The target is a polymerase beta nucleotidyltransferase domain-containing protein from the unclassified Parcubacteria group.

Target sequence: MAKKISKKVRNIVKEYVSELKNDIDIDRVIVFGSQVNGKASSASDIDVAIVSDFFDSNKYNYSYLFQKLWKVKNSNIDPVGYSPRDYRAKTPSPLLSEIRQNGLELA

Starting nanobody, numbered sequentially along its chain: DVQLVESGGGVVQPGGSLRLSCVASGYTGGGIEWGWYRQAPGKEREKVAHILLNGDTLYADSAKGRFTISRDESKNTVYLQMNSLRPEDTAAYYCRAFYLDPPPYYWGQGTLVTVSS

Predicted starting complex, target first:
């Protein structure tokens, strides 16, 4: 079936991404997990992968994703970060495989 | 297998205190960031507190001055000390563990806090 997310989810993700873009360059934004596979409930988290060179030189920059999450009202976002190199890994983890195969990339 | 188990919830009177605990088992990697969240009936889950890798803390406005997040790295445990409790603090409380290397972040099963006369 077509990969689709609700307008509400898309707007929530855009608000968060807008906050991140104030400080970092983002290469790709991918929504994945239950919001994309049609199994989301009202309690489901919004899984978002952020691909950015920001994660190349310091993997501890993941704390940044959580610091910026506290700038937006919606607490349902589950962010994960990848450098472009890690995103393109030849032997992806199960999570990365799910993101690459089944995720919905946002513009 | 990483598992998160919350404890410490219960029924308390307004103005009372509770200390929540959350223990992570099955994890042997590096640092963990922790968060506490809550969900009242009919409401969306909301952030309560977060402790960063460096030990710095973040709080929702509703929690500042009343709640304190802390951790014991030797026990893979995060705590939430809740003081001056109010009826609007009634909710299921959930911990989360955030690891630097994927795999997915984890939720606990929740512990219920009821503040009522």

All structures and changes in binding described here are computed predictions, and none has been checked by measurement.

What does L53Y+Y59S+R96G do to the starting nanobody?

Prediction: It ranks lower. In the parent sequence, CDR2's L53 rests on target Y60, binder Y59 grazes target W70, and CDR3's R96 forms a salt bridge with target D78. Glycine cannot keep that charge pair, a plausible cost, but the variant has no reliable pose from which to read the cause.

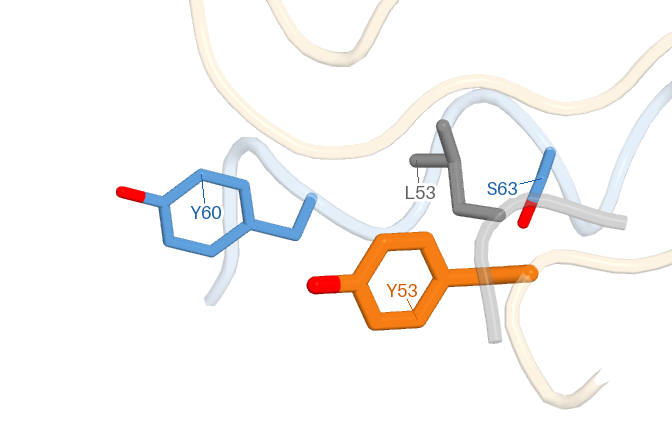
L53Y is shown near target Y60 and S63, with the old side chain gray, the new one orange and target residues blue. In every panel, a dashed line is a polar contact in that particular model; only those that persist from model to model count as bonds in the text.

How does F98Y+Y105S in CDR3 compare?

Prediction: The ranking holds about level, and the parent sequence stays. Tyrosine at 98 lies against target F66 as phenylalanine did. Serine at 105 gives up packing on target F66 and P79 and a hydrogen bond to the P79 backbone, but bonds to target D78 instead. That bond, and a new salt bridge from binder R96 to target D45, may compensate.

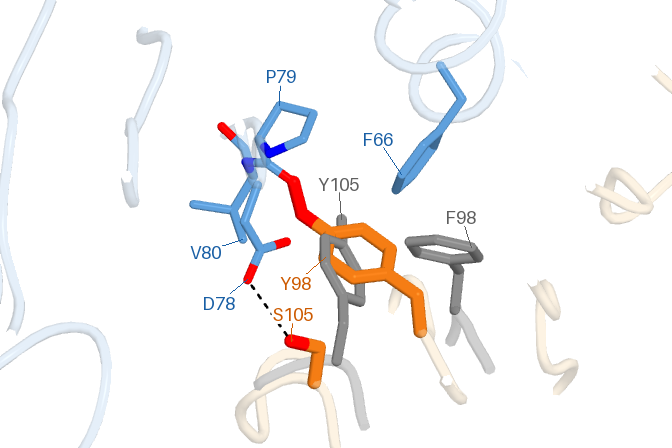
Y105S and F98Y are shown with target F66, D78, P79 and V80.

What about L58F+L100V?

Prediction: Binding is expected to stay much the same, so neither edit is kept. The larger ring at CDR2 position 58 retains target W70 and reaches Q67, while the shorter valine in CDR3 only brushes target Y60 and Y62, where leucine packed. Gain and loss may cancel.

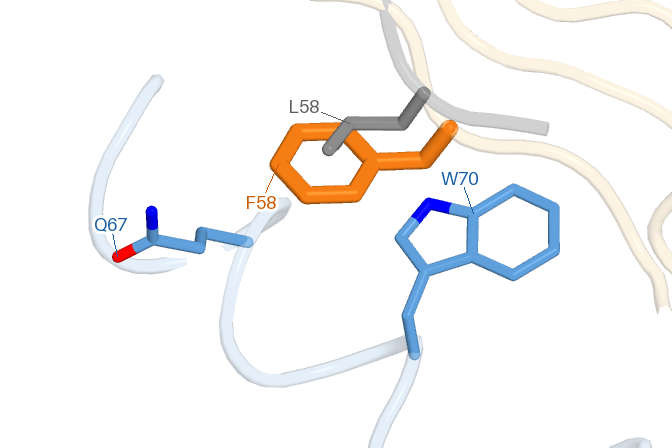
L58F is shown beside target Q67 and W70.

What follows from E33L+P103K?

Prediction: The variant ranks far higher and becomes the parent sequence. CDR1's E33 hydrogen-bonded to target S63, whereas leucine packs on target F66. The pose shifts: binder H50 leaves F66, and binder I32 settles against target K59, Y62 and F66. In CDR3, P103 barely reached target L95, and lysine finds no lasting partner. Replacing a charge with hydrocarbon beside an aromatic patch is the likelier explanation, though neither edit is tested alone.

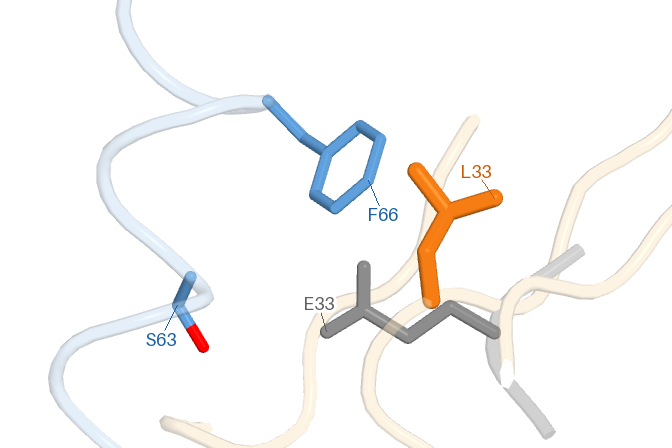
E33L is shown with target S63 and F66.

Where does L58Y+Y105V land?

Prediction: It is expected to weaken binding greatly. Tyrosine at 58 touches target Q67 and W70 just as leucine does in this pose. Valine at 105, however, loses the tyrosine's hold on target F66, D78 and P79, and binder I32 leaves target K59. Unlike the earlier serine, valine has no side-chain hydrogen bond to offer in exchange, which may matter.

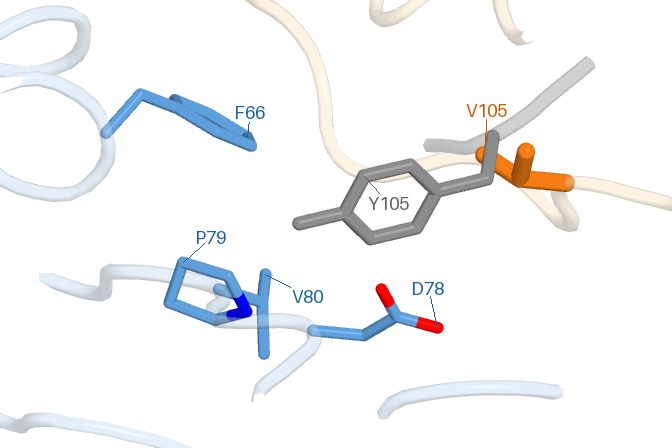
Y105V is shown with target F66, D78, P79 and V80.

How does CDR3 respond to R96Y+F98I+P104G?

Prediction: The complex is strongly destabilized in the model. Neutral tyrosine at 96 cannot form the salt bridge to target D78. Isoleucine at 98 keeps target F66 but loses V80, and glycine gives up the proline's packing on target V80 and L95. Binder I32 and L52 also come off F66. These losses probably add up.

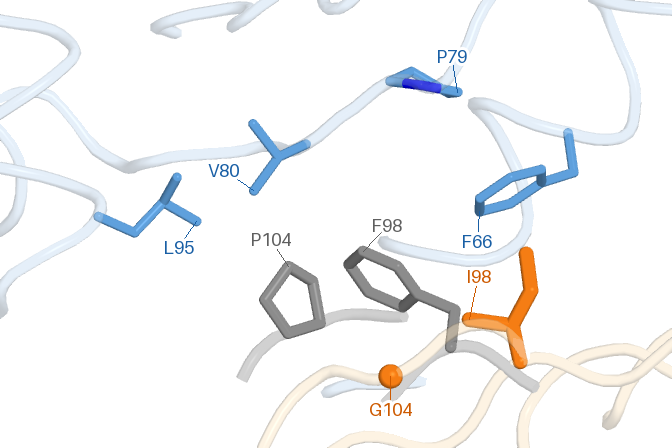
F98I and P104G are shown with target F66, P79, V80 and L95.

What happens in CDR2 with L53I+D56V?

Prediction: This pair is predicted to strengthen binding and enters the parent sequence. Isoleucine at 53 keeps target Y60 while releasing K59. Valine at 56 packs against target Q67, to which aspartate hydrogen-bonded, and binder N54 takes over the bonding. Q67 thus keeps a polar partner and gains a nonpolar neighbor, which may explain the gain.

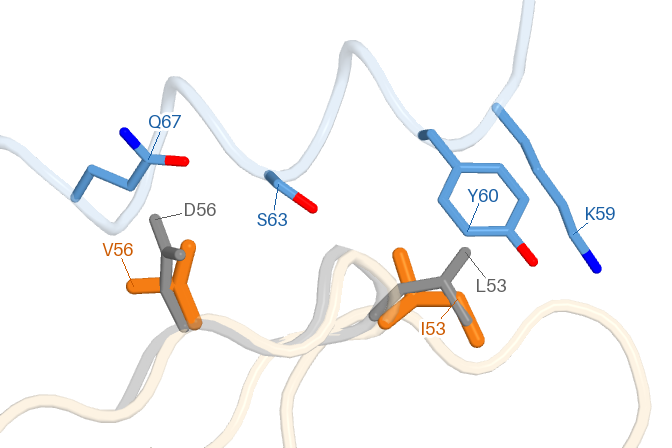
L53I and D56V are shown with target K59, Y60, S63 and Q67.

What is the effect of N54D+L58P+L100Y?

Prediction: The variant ranks far lower. N54 packed on target S63 and hydrogen-bonded to Q67, while aspartate only skims them. Proline at 58 still meets target W70, and tyrosine at 100 adds a hydrogen bond to target Y62. That bond and other new contacts apparently cannot offset binder I32 leaving target K59 and F66, and binder V56 leaving Q67.

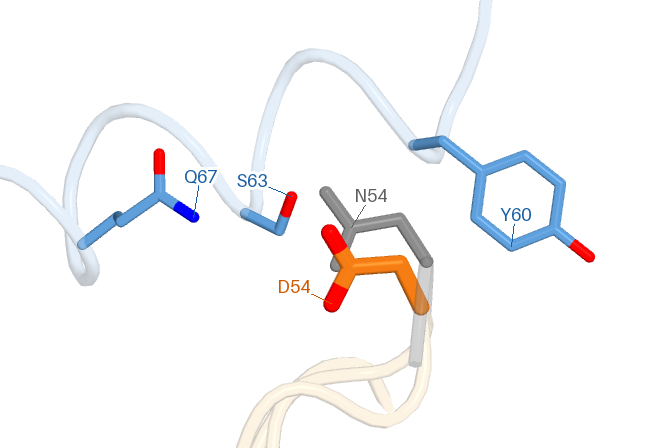
N54D is shown with target Y60, S63 and Q67.

And N54D+L100Y, with L58 left alone?

Prediction: This too falls far below the parent sequence, so the drop does not require the proline. D54 barely reaches target Y60, and Y100 packs on target Y62 as leucine did. Binder I32, L52 and V56 lose target K59, F66 and Q67 respectively. Either edit could be responsible.

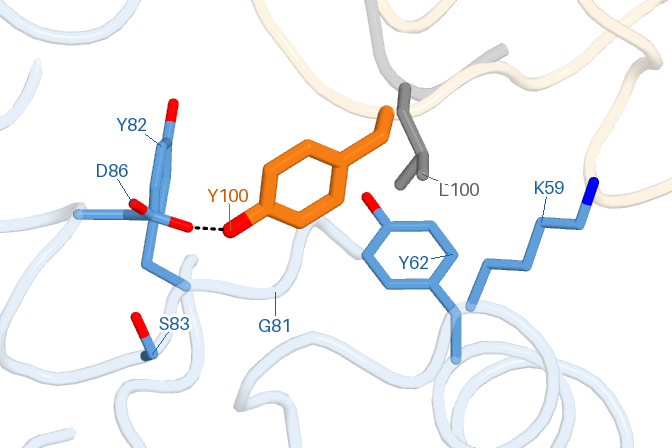
L100Y is shown with target K59, Y62, G81, Y82, S83 and D86.

What comes of I32A+N54D?

Prediction: A large loss of binding is expected. Alanine is too short to fill the isoleucine's place against target K59, Y62 and F66. D54 trades target S63 and Q67 for Y60, and binder L52 and V56 lose packing too. Emptying the hydrophobic site at 32 is a likely cause, although N54D clouds the comparison.

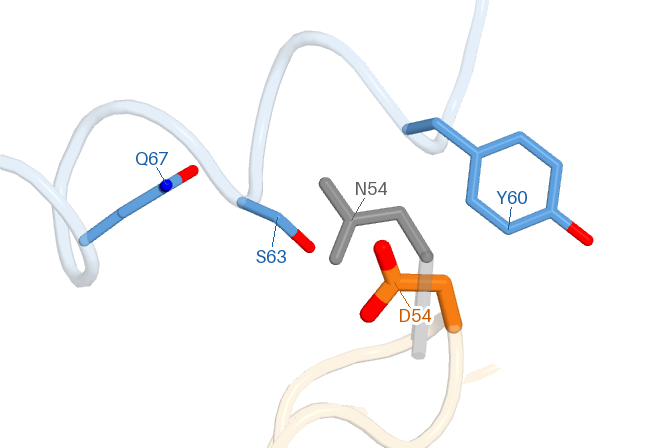
N54D is shown near target Y60, S63 and Q67.

How does N54F+Y105R fare?

Prediction: It sharply destabilizes the modelled complex. Phenylalanine at 54 lies on target Y60 but cannot hydrogen-bond to Q67. Arginine at 105 might seem a match for target D78, yet it makes no steady contact, and the tyrosine's packing and backbone bond are gone. As with valine, nothing at 105 appears to replace them.

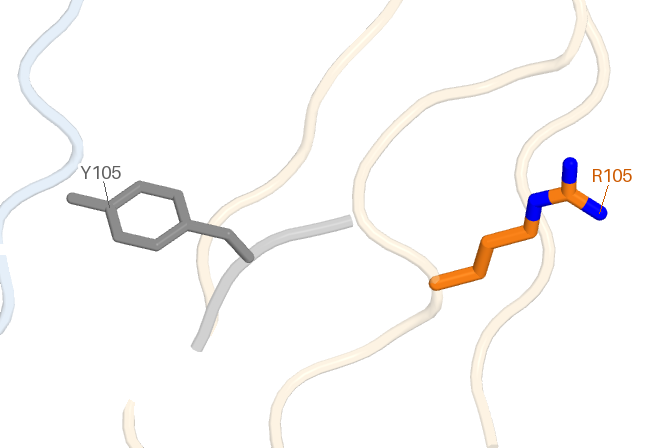
Y105R is shown with the old binder laid onto the new pose and no target residue close enough to draw.

What does I53E+L100F bring?

Prediction: It ranks much lower. Glutamate at 53 gives up packing on target Y60, and its backbone bonds to target S63. Phenylalanine at 100 touches target Y60 as well as Y62, but the pose shifts and binder I32 loses target K59, Y62 and F66. The new charge or the larger ring may push CDR1 out of place.

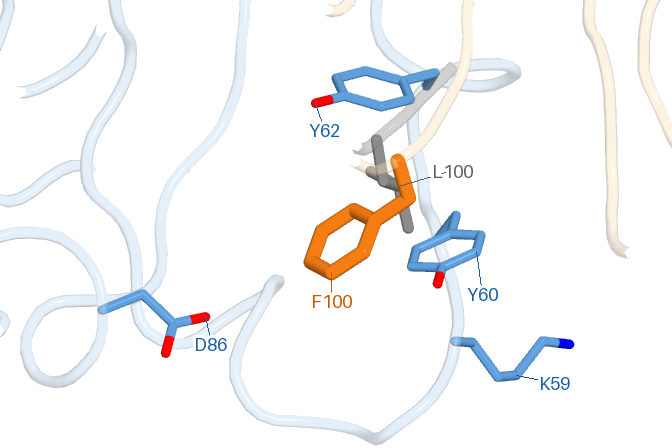
L100F is shown with target K59, Y60, Y62 and D86.

What about L58I+Y59V in CDR2?

Prediction: The ranking barely moves, and the parent sequence stands. Isoleucine at 58 keeps target W70 and adds Q67, while valine at 59 grazes W70 as tyrosine did. Framework R45 gains a salt bridge to target D45, without evident benefit. Both edited positions seem to accept these nonpolar replacements.

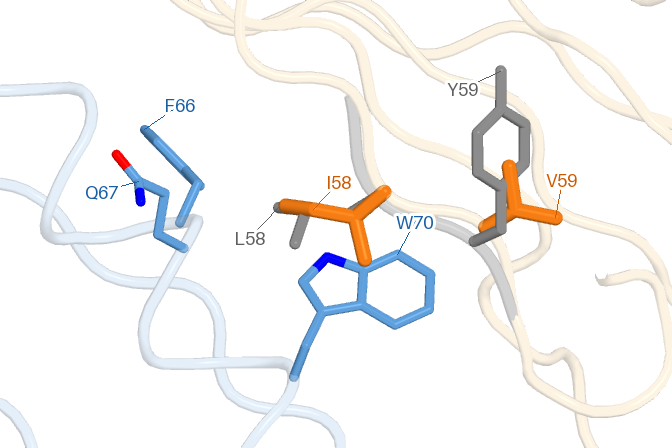
L58I and Y59V are shown with target F66, Q67 and W70.

Where does G30T+L58P+L100Y rank?

Prediction: It ranks below the parent sequence. CDR1 position 30 has no stable contact before or after, P58 keeps target W70, and Y100 keeps target Y62. Target K59 passes from binder I32 to I53. Every variant with a ring at 100 loses that I32 contact, which suggests crowding, though each carries other edits.

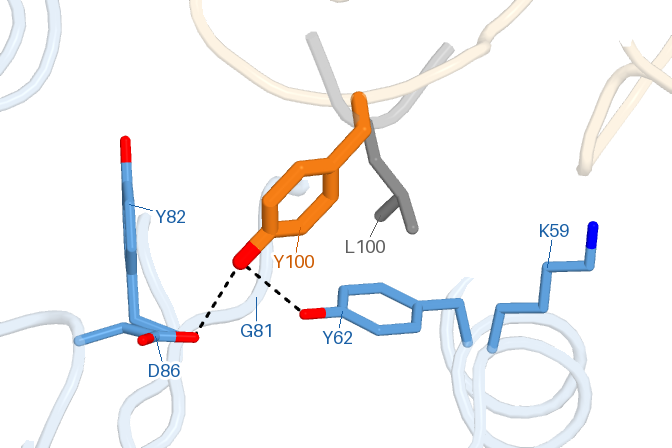
L100Y is shown near target K59, Y62, G81, Y82 and D86.

What results from N54D+K103Q+P104K?

Prediction: The model has it stabilizing the complex, and all three edits join the parent sequence. Where K103 had no steady partner, glutamine packs on target V80 and hydrogen-bonds to the G81 backbone. K104 gives up the proline's contacts with target V80 and L95, and D54 exchanges target S63 and Q67 for Y60. Binder K47 gains a bond to the target S75 backbone, and binder L100 reaches target K59. Since the earlier N54D variants all ranked far lower, the CDR3 edits are the likelier source of the gain, with aspartate tolerated in their company.

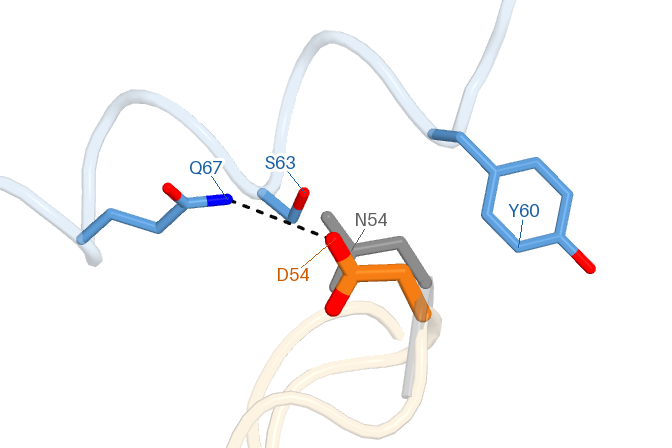
N54D is shown alongside target Y60, S63 and Q67.

What does I53F+Y105H do?

Prediction: It is expected to weaken binding. Histidine preserves the tyrosine's contacts with target F66, D78 and P79, including the backbone bond. Phenylalanine at 53 keeps target Y60 and adds S63, but binder I32 loses target K59, Y62 and F66. Glutamate at 53 came with the same loss, so this position may help seat CDR1.

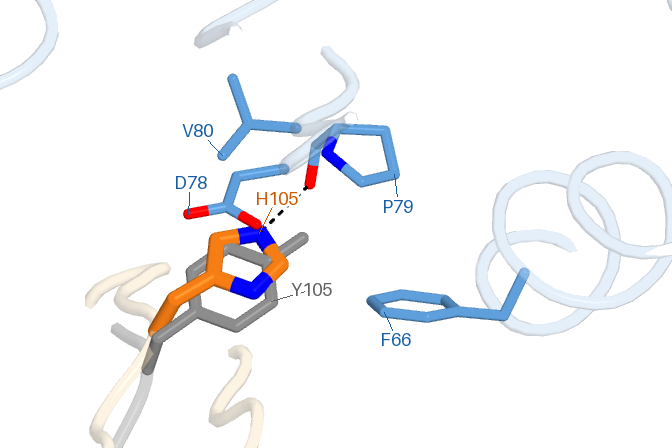
Y105H is shown with target F66, D78, P79 and V80.

The best design overall carries E33L+L53I+N54D+D56V+P103Q+P104K. It ranks far higher than the starting nanobody, and its interface is predicted with confidence.

Final sequence: DVQLVESGGGVVQPGGSLRLSCVASGYTGGGILWGWYRQAPGKEREKVAHILIDGVTLYADSAKGRFTISRDESKNTVYLQMNSLRPEDTAAYYCRAFYLDPQKYYWGQGTLVTVSS

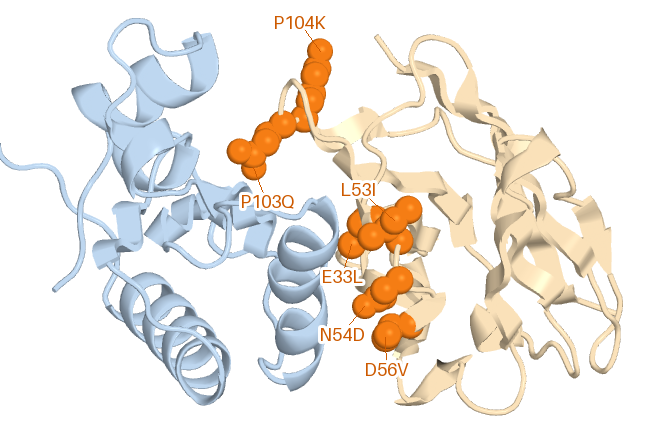
The whole final complex is shown with the target pale blue, the binder pale orange and side chains that differ from the start as orange spheres.

What, then, does this target want? The predictions favor hydrophobic cover for its helical face. Binder I32, L33, L52, F98 and Y105 surround target F66, while binder I53 meets target Y60, L100 meets Y62, and H50 and L58 meet W70. Position 58 accepts leucine, isoleucine or phenylalanine. Along the target's strand, the predictions favor polar partners: binder R96 for the charge of D78, and Y105 and Q103 for the backbone of P79 and G81.

They disfavor, always within combined edits, shrinking I32, removing R96, an aromatic ring at 53 or 100, glutamate at 53, and valine or arginine at 105. Aspartate at 54 depends on its context. Above all, they favor keeping I32 seated against target K59, Y62 and F66: once that packing appears, every lower-ranking variant loses some of it, whatever contacts it gains elsewhere.